The target was UPF0225 protein Mpe_A2093 from Pseudomonadota, with the sequence: MVPDAKHAPLPCPCGRPAYDRCCGRHVGTALPAPDAETLMRSRYSAFVLDRREHLLATWHASTRPAAIEPPPPGLRWLGLEVRQHRLTGPDAAEVEFVARSKLAGRAHRLHERSRFVRDQGRWFYLDGEIDPPVAG

The starting binder was an antibody Fv, its heavy and light chains each numbered sequentially: VH: QVQLVQSGAEVKKPGASVKVSCKGSGYTFTDSRMHWVRQAPGQRLEWIGEIYPKKGKTRYNQKFKGRVTLTVDISASTAYMELSSLRSEDTAVYYCAREVRHPSALDIWGQGTLVTVSS VL: DVVMTQSPLSLPVTPGEPASISCRSSQSLFYGMKGSALNWYLQKPGQSPQLLIYGAANRFSGVPDRFSGSGSGTDFTLKISRVEAEDVGVYYCMQSFSDEYTFGQGTKVEIK

Computed backbone of the complex, before any changes:
Amino acid sequence: MVPDAKHAPLPCPCGRPAYDRCCGRHVGTALPAPDAETLMRSRYSAFVLDRREHLLATWHASTRPAAIEPPPPGLRWLGLEVRQHRLTGPDAAEVEFVARSKLAGRAHRLHERSRFVRDQGRWFYLDGEIDPPVAG
Amino acid sequence: QVQLVQSGAEVKKPGASVKVSCKGSGYTFTDSRMHWVRQAPGQRLEWIGEIYPKKGKTRYNQKFKGRVTLTVDISASTAYMELSSLRSEDTAVYYCAREVRHPSALDIWGQGTLVTVSS
Amino acid sequence: DVVMTQSPLSLPVTPGEPASISCRSSQSLFYGMKGSALNWYLQKPGQSPQLLIYGAANRFSGVPDRFSGSGSGTDFTLKISRVEAEDVGVYYCMQSFSDEYTFGQGTKVEIK
């Protein structure tokens, strides 16, 4: 086995070391995320990789948009910071995060507290509050 | 059924203040930001500001430059907009409107409160 | 200060025919994972505004499917595939991208 192989694992867009052992386990696969944070990370990675089918498939039907807007040319994702993940009930959770991007020289910071529900054993994104007050 | 009910029409003189109330029902009042929007006769809608009831945090249109104060009474599920130093150009219908959690859109509006400023 | 410009400002229509309203912003409204921060409202005569479209293209709950929104960046369109008498009123686009929300001038849709 060659320890200096030039085929190192690709880092996950969500900030973890290996995509194929992280978000890549769920994006474009039949393997459901085991919790809301894992789902949220996979959705961020799907935005980075323009995997709109994953975004729609993981969006709860009660709030799902008809289509996902394609990324504008030149959009760059700068990173994800997950700040809090908590269960709000046996089949409900919240994930608070900051996602950063840049377009046409302008940085954009999205701070969201997102709601997730588990429905028939699968987690779905519901909606989120932008610029939530500081969590206690 | 989600509902926003506003206080009745007001007639004020220049220099006075007005305080318009907006009572929410049919939802958890502290879960949603409340916005205020006005419409002068024949004019476009104009955003005044927002308040997040849970923390009392506000954000204002700079045009109103310290003349507007947004407050809430959580126990009464009621938001208030106070506008001071009234001018004739403040004559408008004033609306409260609830923000949905996703996206930042105003899904439920009050019936509007006509404020008339005349000498 | 994000300036929203609608055209036309007056739109006489024949019932059963399509209608199209343009909205242009002075800067991009792309809001990352939230899409475009552009919403459409209808204010019927004597009524409060009501939400039609959010995020540029998403119909709000209960809005008939004859209404559709499209566009991205700075250029957005609201279409009514077949206008009905109940669709008369003033249509507004609104941006929620910046710290101060702004509306377009409004497009008055009337039956001719």
């Amino acid at each position: 086995m060659v320890p200096d192989a030039k085929h190192a694992p690709l880092p996950c867009p969500c900030g973890r070391p290996a995509y194929d052992r992280c978000c890549g386990r769920h994006v474009g696969t039949a393997l459901p995320a085991p919790d809301a944070e894992t789902l949220m990370r996979s959705r961020y990675s799907a935005f980075v990789l323009d995997r709109r089918e994953h975004l729609l498939a993981t969006w709860h039907a009660s709030t799902r948009p008809a289509a996902i807007e394609p990324p504008p040319p030149g959009l760059r994702w700068l990173g994800l910071e997950v700040r809090q993940h908590r269960l709000t009930g046996p089949d409900a959770a919240e994930v608070e995060f900051v996602a950063r991007s840049k377009l046409a020289g302008r940085a954009h910071r999205l701070h969201e507290r997102s709601r997730f529900v588990r429905d028939q054993g699968r987690w779905f994104y519901l909606d989120g509050e932008i610029d939530p007050p500081v969590a206690g | 059924q989600v509902q926003l009910v506003q206080s009745g029409a007001e007639v004020k003189k220049p220099g006075a203040s007005v305080k318009v109330s907006c009572k929410g029902s049919g939802y958890t009042f502290t879960d949603s930001r409340m916005h205020w929007v006005r419409q002068a006769p024949g004019q476009r809608l104009e955003w005044i500001g927002e308040i997040y009831p849970k923390k009392g945090k506000t954000r204002y249109n700079q045009k109103f430059k310290g003349r507007v104060t947004l407050t809430v009474d959580i126990s009464a599920s009621t938001a208030y907009m106070e506008l001071s130093s009234l001018r004739s150009e403040d004559t408008a219908v004033y609306y409260c409107a609830r923000e949905v959690r996703h996206p930042s859109a105003l899904d439920i509006w009050g019936q509007g409160t006509l404020v008339t400023v005349s000498s | 200060d994000v300036v929203m410009t609608q055209s036309p400002l007056s739109l006489p229509v024949t019932p059963g025919e399509p209608a199209s309203i343009s909205c242009r912003s002075s800067q991009s409204l792309f809001y990352g994972m939230k899409g475009s921060a552009l919403n459409w409202y209808l204010q019927k005569p004597g009524q409060s505004p009501q939400l039609l479209i959010y995020g540029a293209a998403n119909r709000f709950s209960g809005v008939p499917d004859r209404f559709s929104g499209s566009g991205s960046g700075t250029d957005f369109t609201l279409k009514i595939s077949r206008v009905e008498a109940e669709d008369v009123g003033v249509y507004y686009c609104m941006q929620s991208f910046s710290d101060e929300y702004t509306f377009g001038q409004g497009t008055k849709v009337e039956i001719k």

All structures and effects on binding described here were computed predictions, not measurements.

The first trial applied heavy R101A + light F30I + light S36H to the starting design, and predicted binding fell sharply. Heavy R101, in CDR-H3, had formed a salt bridge with target D127. In CDR-L1, light F30 had rested against target E69, P72, L75 and L103, while light S36 had hydrogen-bonded to target E69. Alanine could not have kept the salt bridge, but the variant could not be placed reliably, so its contacts were unknown. The starting design remained the current lead.

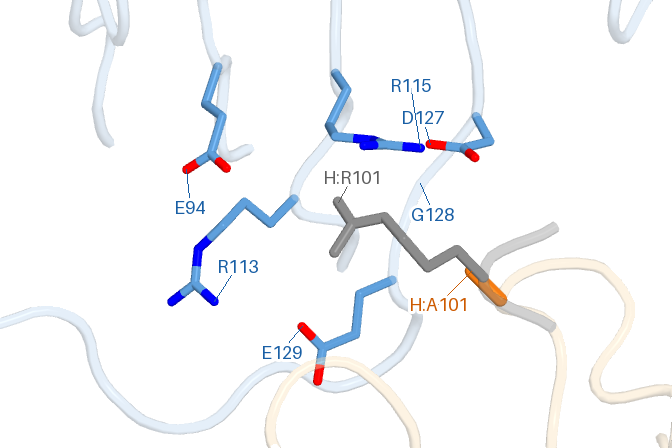
Heavy R101A is overlaid on the earlier pose, with the old side chain gray, the new one orange and target E94, R113, R115, D127, G128 and E129 blue. These views use one predicted model apiece and draw its polar contacts as dashes; only those that persist from model to model count as bonds in the text.

Applied to the current lead in the second trial, light G32P was predicted to favor binding. Glycine at this CDR-L1 position had only grazed target W77 and H108, whereas proline packed against both and also against target L75 and S101. Its ring probably filled space that glycine had left empty, and may have stiffened the loop. Elsewhere, the salt bridge to target E129 passed from heavy R33 to heavy K54. The mutation was carried forward.

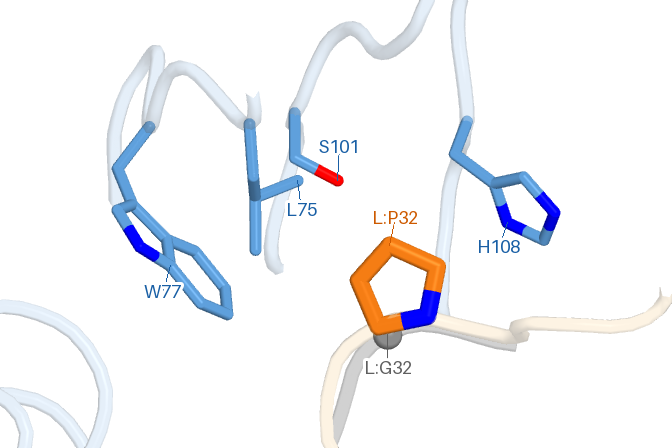
Light G32P is shown with target L75, W77, S101 and H108.

Following heavy Y52E + heavy P103A + light Y31L, the third trial, the target was expected to be bound about as well as by the current lead. In CDR-H2, heavy Y52 had hydrogen-bonded to target E129, and glutamate put a like charge there instead. Light Y31L gave up packing against target H108 and L110, while heavy position 103 made no lasting contact in either form. The contacts did not explain why these losses were tolerated, and the lead was unchanged.

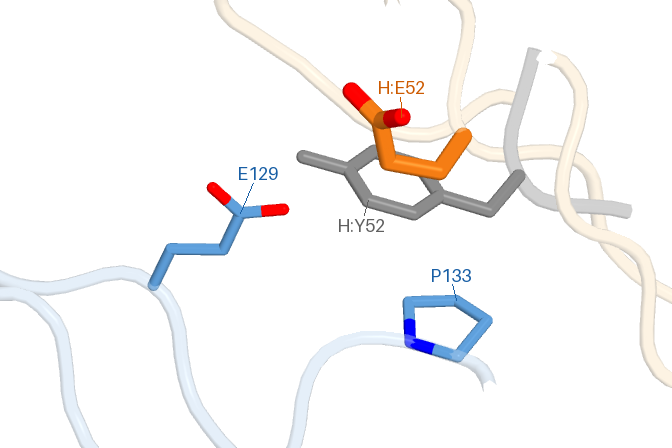
Heavy Y52E is shown with target E129 and P133.

In the fourth trial, the predicted affinity for light F30V + light S36N + light N58R was severely compromised. Light F30 had covered target E69, P71, P72 and L103, of which the smaller valine reached only P72. Light S36N lost the hydrogen bonds to target E69. In CDR-L2, light N58R traded contacts with target P65 and A66 for a hydrogen bond to the backbone of target T63. A looser hold on the target loop around E69 was a plausible cause, and the set was discarded.

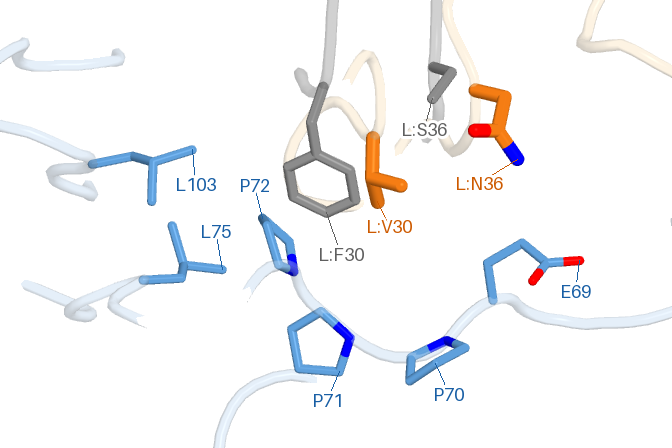
Light F30V and light S36N are shown with target E69, P70, P71, P72, L75 and L103.

In the fifth trial, heavy K55I + heavy R101S + light K34A appeared to weaken modelled binding greatly. Heavy K55I preserved packing against target P133, but heavy R101S removed the salt bridge to target D127. Light K34A removed a salt bridge to target E112, a hydrogen bond to target Y125 and packing against target L110. Shortening the side chains that reached these acidic strand residues probably explained the decline, and the lead stood.

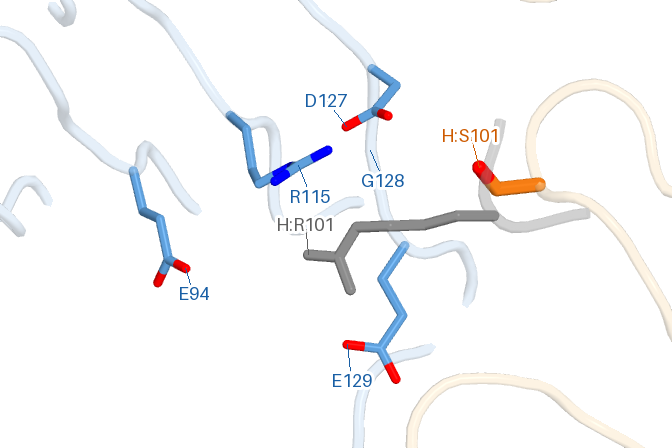
Heavy R101S is shown with target E94, R115, D127, G128 and E129.

The sixth trial set heavy Y52K + light Y31L + light P32Y against the current lead, and the lead held a large predicted advantage. Tyrosine at light position 32 reached target F47 but lost target H108, and light L31 again found no steady partner. Heavy K52 formed a salt bridge with target D131, and the binder as a whole shifted. Since light Y31L had been tolerated in the third trial, suspicion fell on the other mutations, with the tyrosine perhaps too bulky for the space proline had occupied.

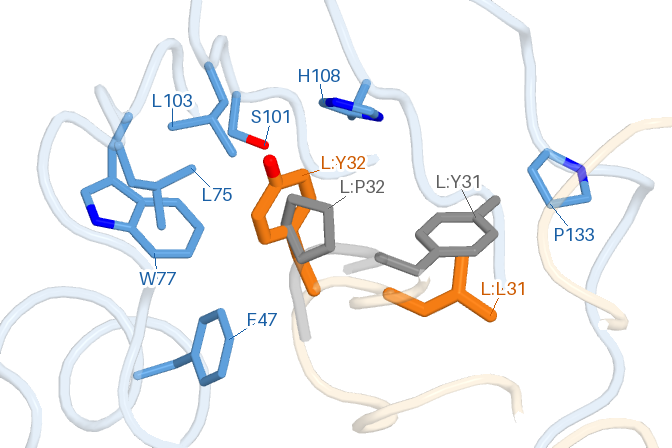
Light P32Y and light Y31L are shown with target F47, L75, W77, S101, L103, H108 and P133.

When heavy R101K + heavy S104D + light K34N was applied in the seventh trial, predicted binding dropped steeply. No dependable binding orientation emerged, so any explanation was tentative. Lysine retained the charge of heavy R101 but not its flat guanidinium group, asparagine lacked the charge that paired light K34 with target E112, and heavy D104 added an acid near an already acidic stretch of the target. None was kept.

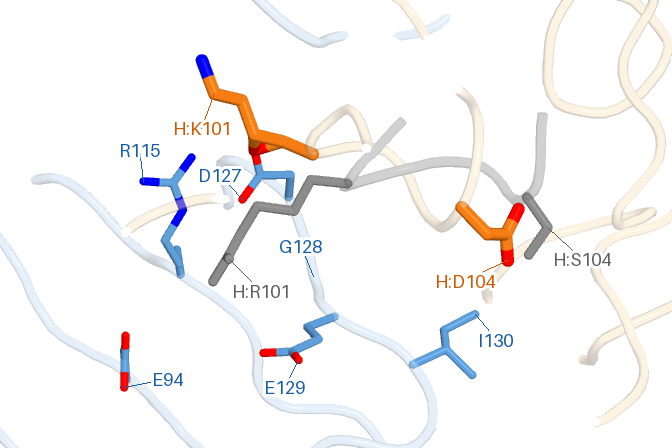
Heavy R101K and heavy S104D are shown with target E94, R115, D127, G128, E129 and I130.

Applied to the current lead in the eighth trial, heavy Y52R + heavy S104Q + light A57F favored binding in the prediction. Heavy R52 exchanged the tyrosine's contacts with target E129 and P133 for a hydrogen bond to the backbone of target D131. Heavy S104 had scarcely reached target I130, but the longer glutamine packed against it and hydrogen-bonded to the backbone of target G128. In CDR-L2, light F57 lay against target A67 and E69, where alanine had made no steady contact. Greater reach may have helped at each site, although no single mutation could be credited. All three were carried forward.

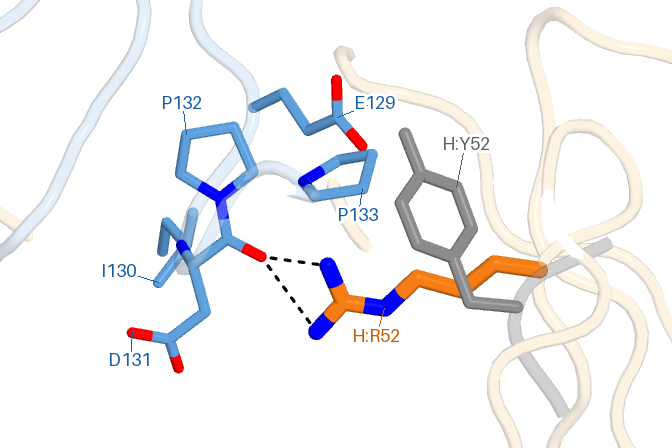
Heavy Y52R is shown with target E129, I130, D131, P132 and P133.

Following heavy K55Y + light K34Y + light F97L in the ninth trial, computed binding roughly matched that of the current lead. Heavy Y55 kept the contact with target P133 and added hydrogen bonds to target R113 and E129. Light Y34 still packed against target L110 and I130, replacing the salt bridge to target E112 with a hydrogen bond. In CDR-L3, light F97L lost contact with target H108. Gains and losses may have cancelled, and a charge at light position 34 seemed dispensable in this combination. The lead was retained.

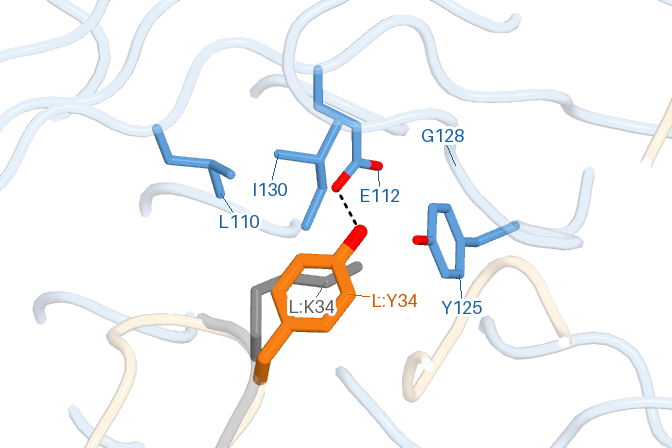
Light K34Y is shown with target L110, E112, Y125, G128 and I130.

For light M33W + light S36I + light F57V, the tenth trial, predicted affinity was much poorer. Light M33 had sat in a hydrophobic pocket lined by target Y44, F47, W77, F97 and L110. Tryptophan added target M40 and R43 but lost W77, possibly fitting less well than flexible methionine. Light I36 touched target E69 without hydrogen-bonding to it, and light V57 gave up most of the phenylalanine's packing. Any of these could have contributed, and the set was dropped.

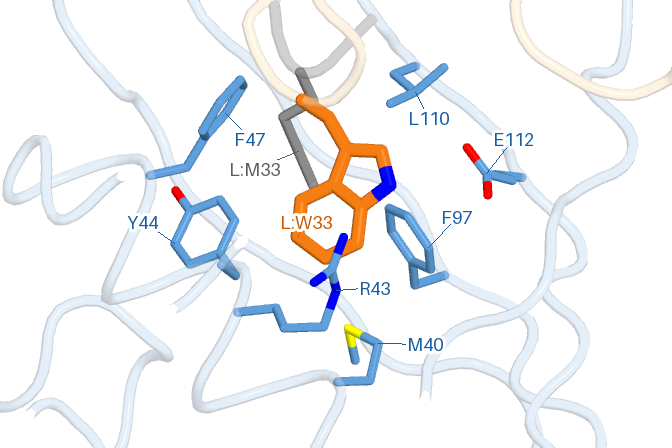
Light M33W is shown with target M40, R43, Y44, F47, F97, L110 and E112.

In the eleventh trial, heavy Q104Y + light P32G + light F57G appeared to compromise predicted binding badly. Heavy Y104 still packed against target I130, and its hydrogen bond moved from the backbone of target G128 to that of I130. The glycines surrendered most of the packing around target W77 and the phenylalanine's contacts with target A67 and E69. Lost surface and added loop flexibility were likely costs, and the lead stayed in place.

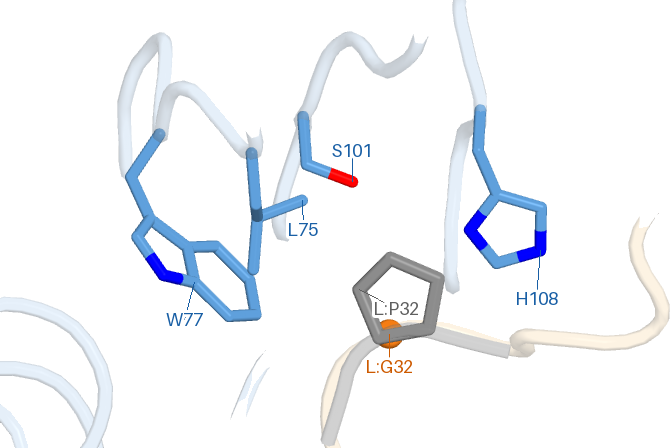
Light P32G is shown with target L75, W77, S101 and H108.

The twelfth trial compared heavy R52F + light Y31H + light F97N with the current lead, and the prediction favored the lead by a wide margin. Heavy F52 rested against target E129 and P133 but could not hydrogen-bond to the backbone of target D131. Light H31 kept contact with target L110 while losing the tyrosine's hydrogen bond to the backbone of target R109, and light N97 no longer engaged target H108. The new packing apparently did not offset the combined losses.

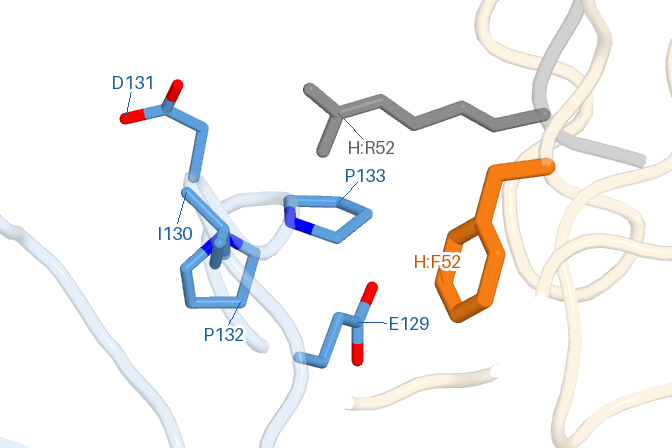
Heavy R52F is shown with target E129, I130, D131, P132 and P133.

When light F57H was applied alone in the thirteenth trial, predicted binding stayed about level. Histidine lost the contact with target A67 but still lay against target E69. This suggested that a smaller, more polar ring could serve here and that the A67 contact mattered little. The lead kept its phenylalanine.

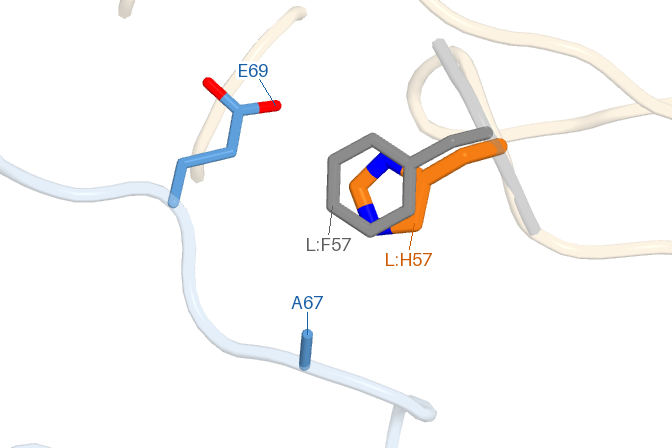
Light F57H is shown with target A67 and E69.

Applied alone to the current lead in the fourteenth trial, light P32G was predicted to disfavor binding. Glycine lost target L75 and merely brushed target W77, S101 and H108. Light F30 picked up target L75 and L103 while leaving E69, and light Y31 lost its hydrogen bond to the backbone of target R109. This reversal of the second trial supported the value of proline in a different background, and proline stayed.

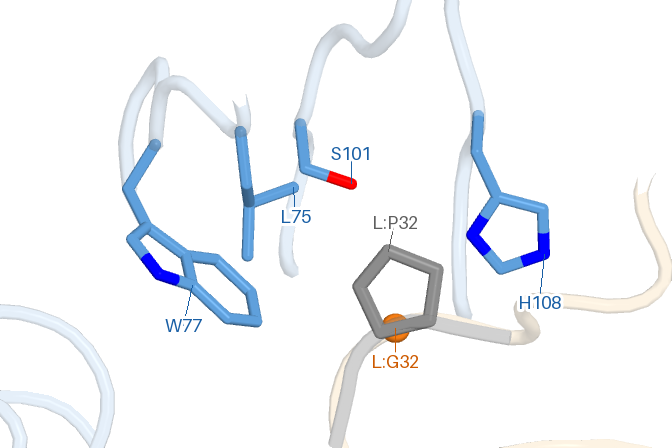
Light P32G is shown among target L75, W77, S101 and H108.

Following light S36P in the fifteenth trial, the target was expected to be bound less well than by the current lead. Serine had hydrogen-bonded to target E69 through both its backbone and its side chain. Proline, with neither an amide hydrogen nor a hydroxyl, could only rest against the glutamate. Losing those bonds was the likely cause, perhaps along with a change in loop shape, and the mutation was rejected.

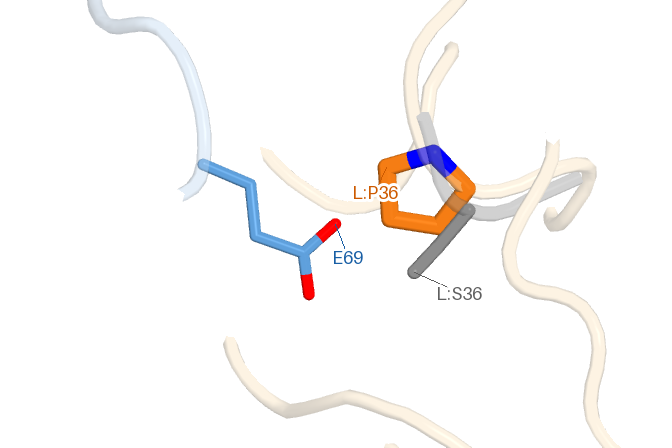
Light S36P is shown with target E69.

The best design overall came from the eighth trial and carried heavy Y52R + heavy S104Q + light G32P + light A57F. It was predicted to bind far better than the start, with a confidently modelled interface.

Its sequence was: VH: QVQLVQSGAEVKKPGASVKVSCKGSGYTFTDSRMHWVRQAPGQRLEWIGEIRPKKGKTRYNQKFKGRVTLTVDISASTAYMELSSLRSEDTAVYYCAREVRHPQALDIWGQGTLVTVSS VL: DVVMTQSPLSLPVTPGEPASISCRSSQSLFYPMKGSALNWYLQKPGQSPQLLIYGAFNRFSGVPDRFSGSGSGTDFTLKISRVEAEDVGVYYCMQSFSDEYTFGQGTKVEIK

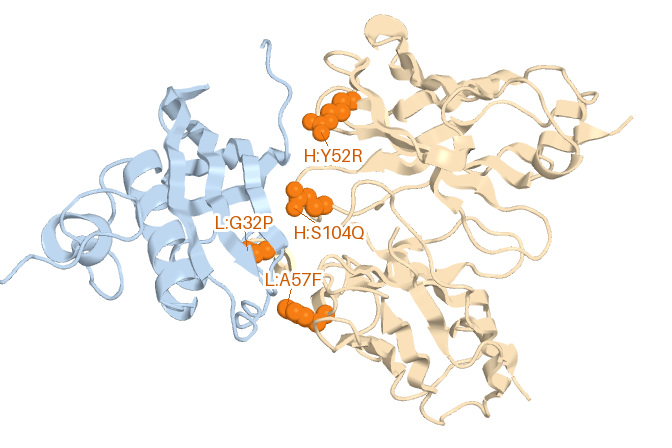
The final complex is shown with the target pale blue, the binder pale orange and the side chains that differ from the start as orange spheres.

The predictions favored a binder that held this target mainly through CDR-L1 and CDR-H3. The clearest preferences, supported by single mutations, were proline at light position 32, against target L75, W77, S101 and H108, and a hydrogen-bonding serine at light position 36, facing target E69. At light position 57, either phenylalanine or histidine served beside the same glutamate.

Combined mutations gave less certain support to light F30 against the target's proline-rich loop, flexible light M33 in the hydrophobic pocket, and a long side chain at light position 34 able to bond with target E112. On the heavy chain, the predictions favored keeping R101 paired with target D127, along with long polar side chains at positions 52 and 104 that reached the backbone of target D131 and G128. They disfavored glycine at light position 32, proline at light position 36, and combinations that enlarged light positions 32 or 33 or shortened the side chains reaching target E112 and D127.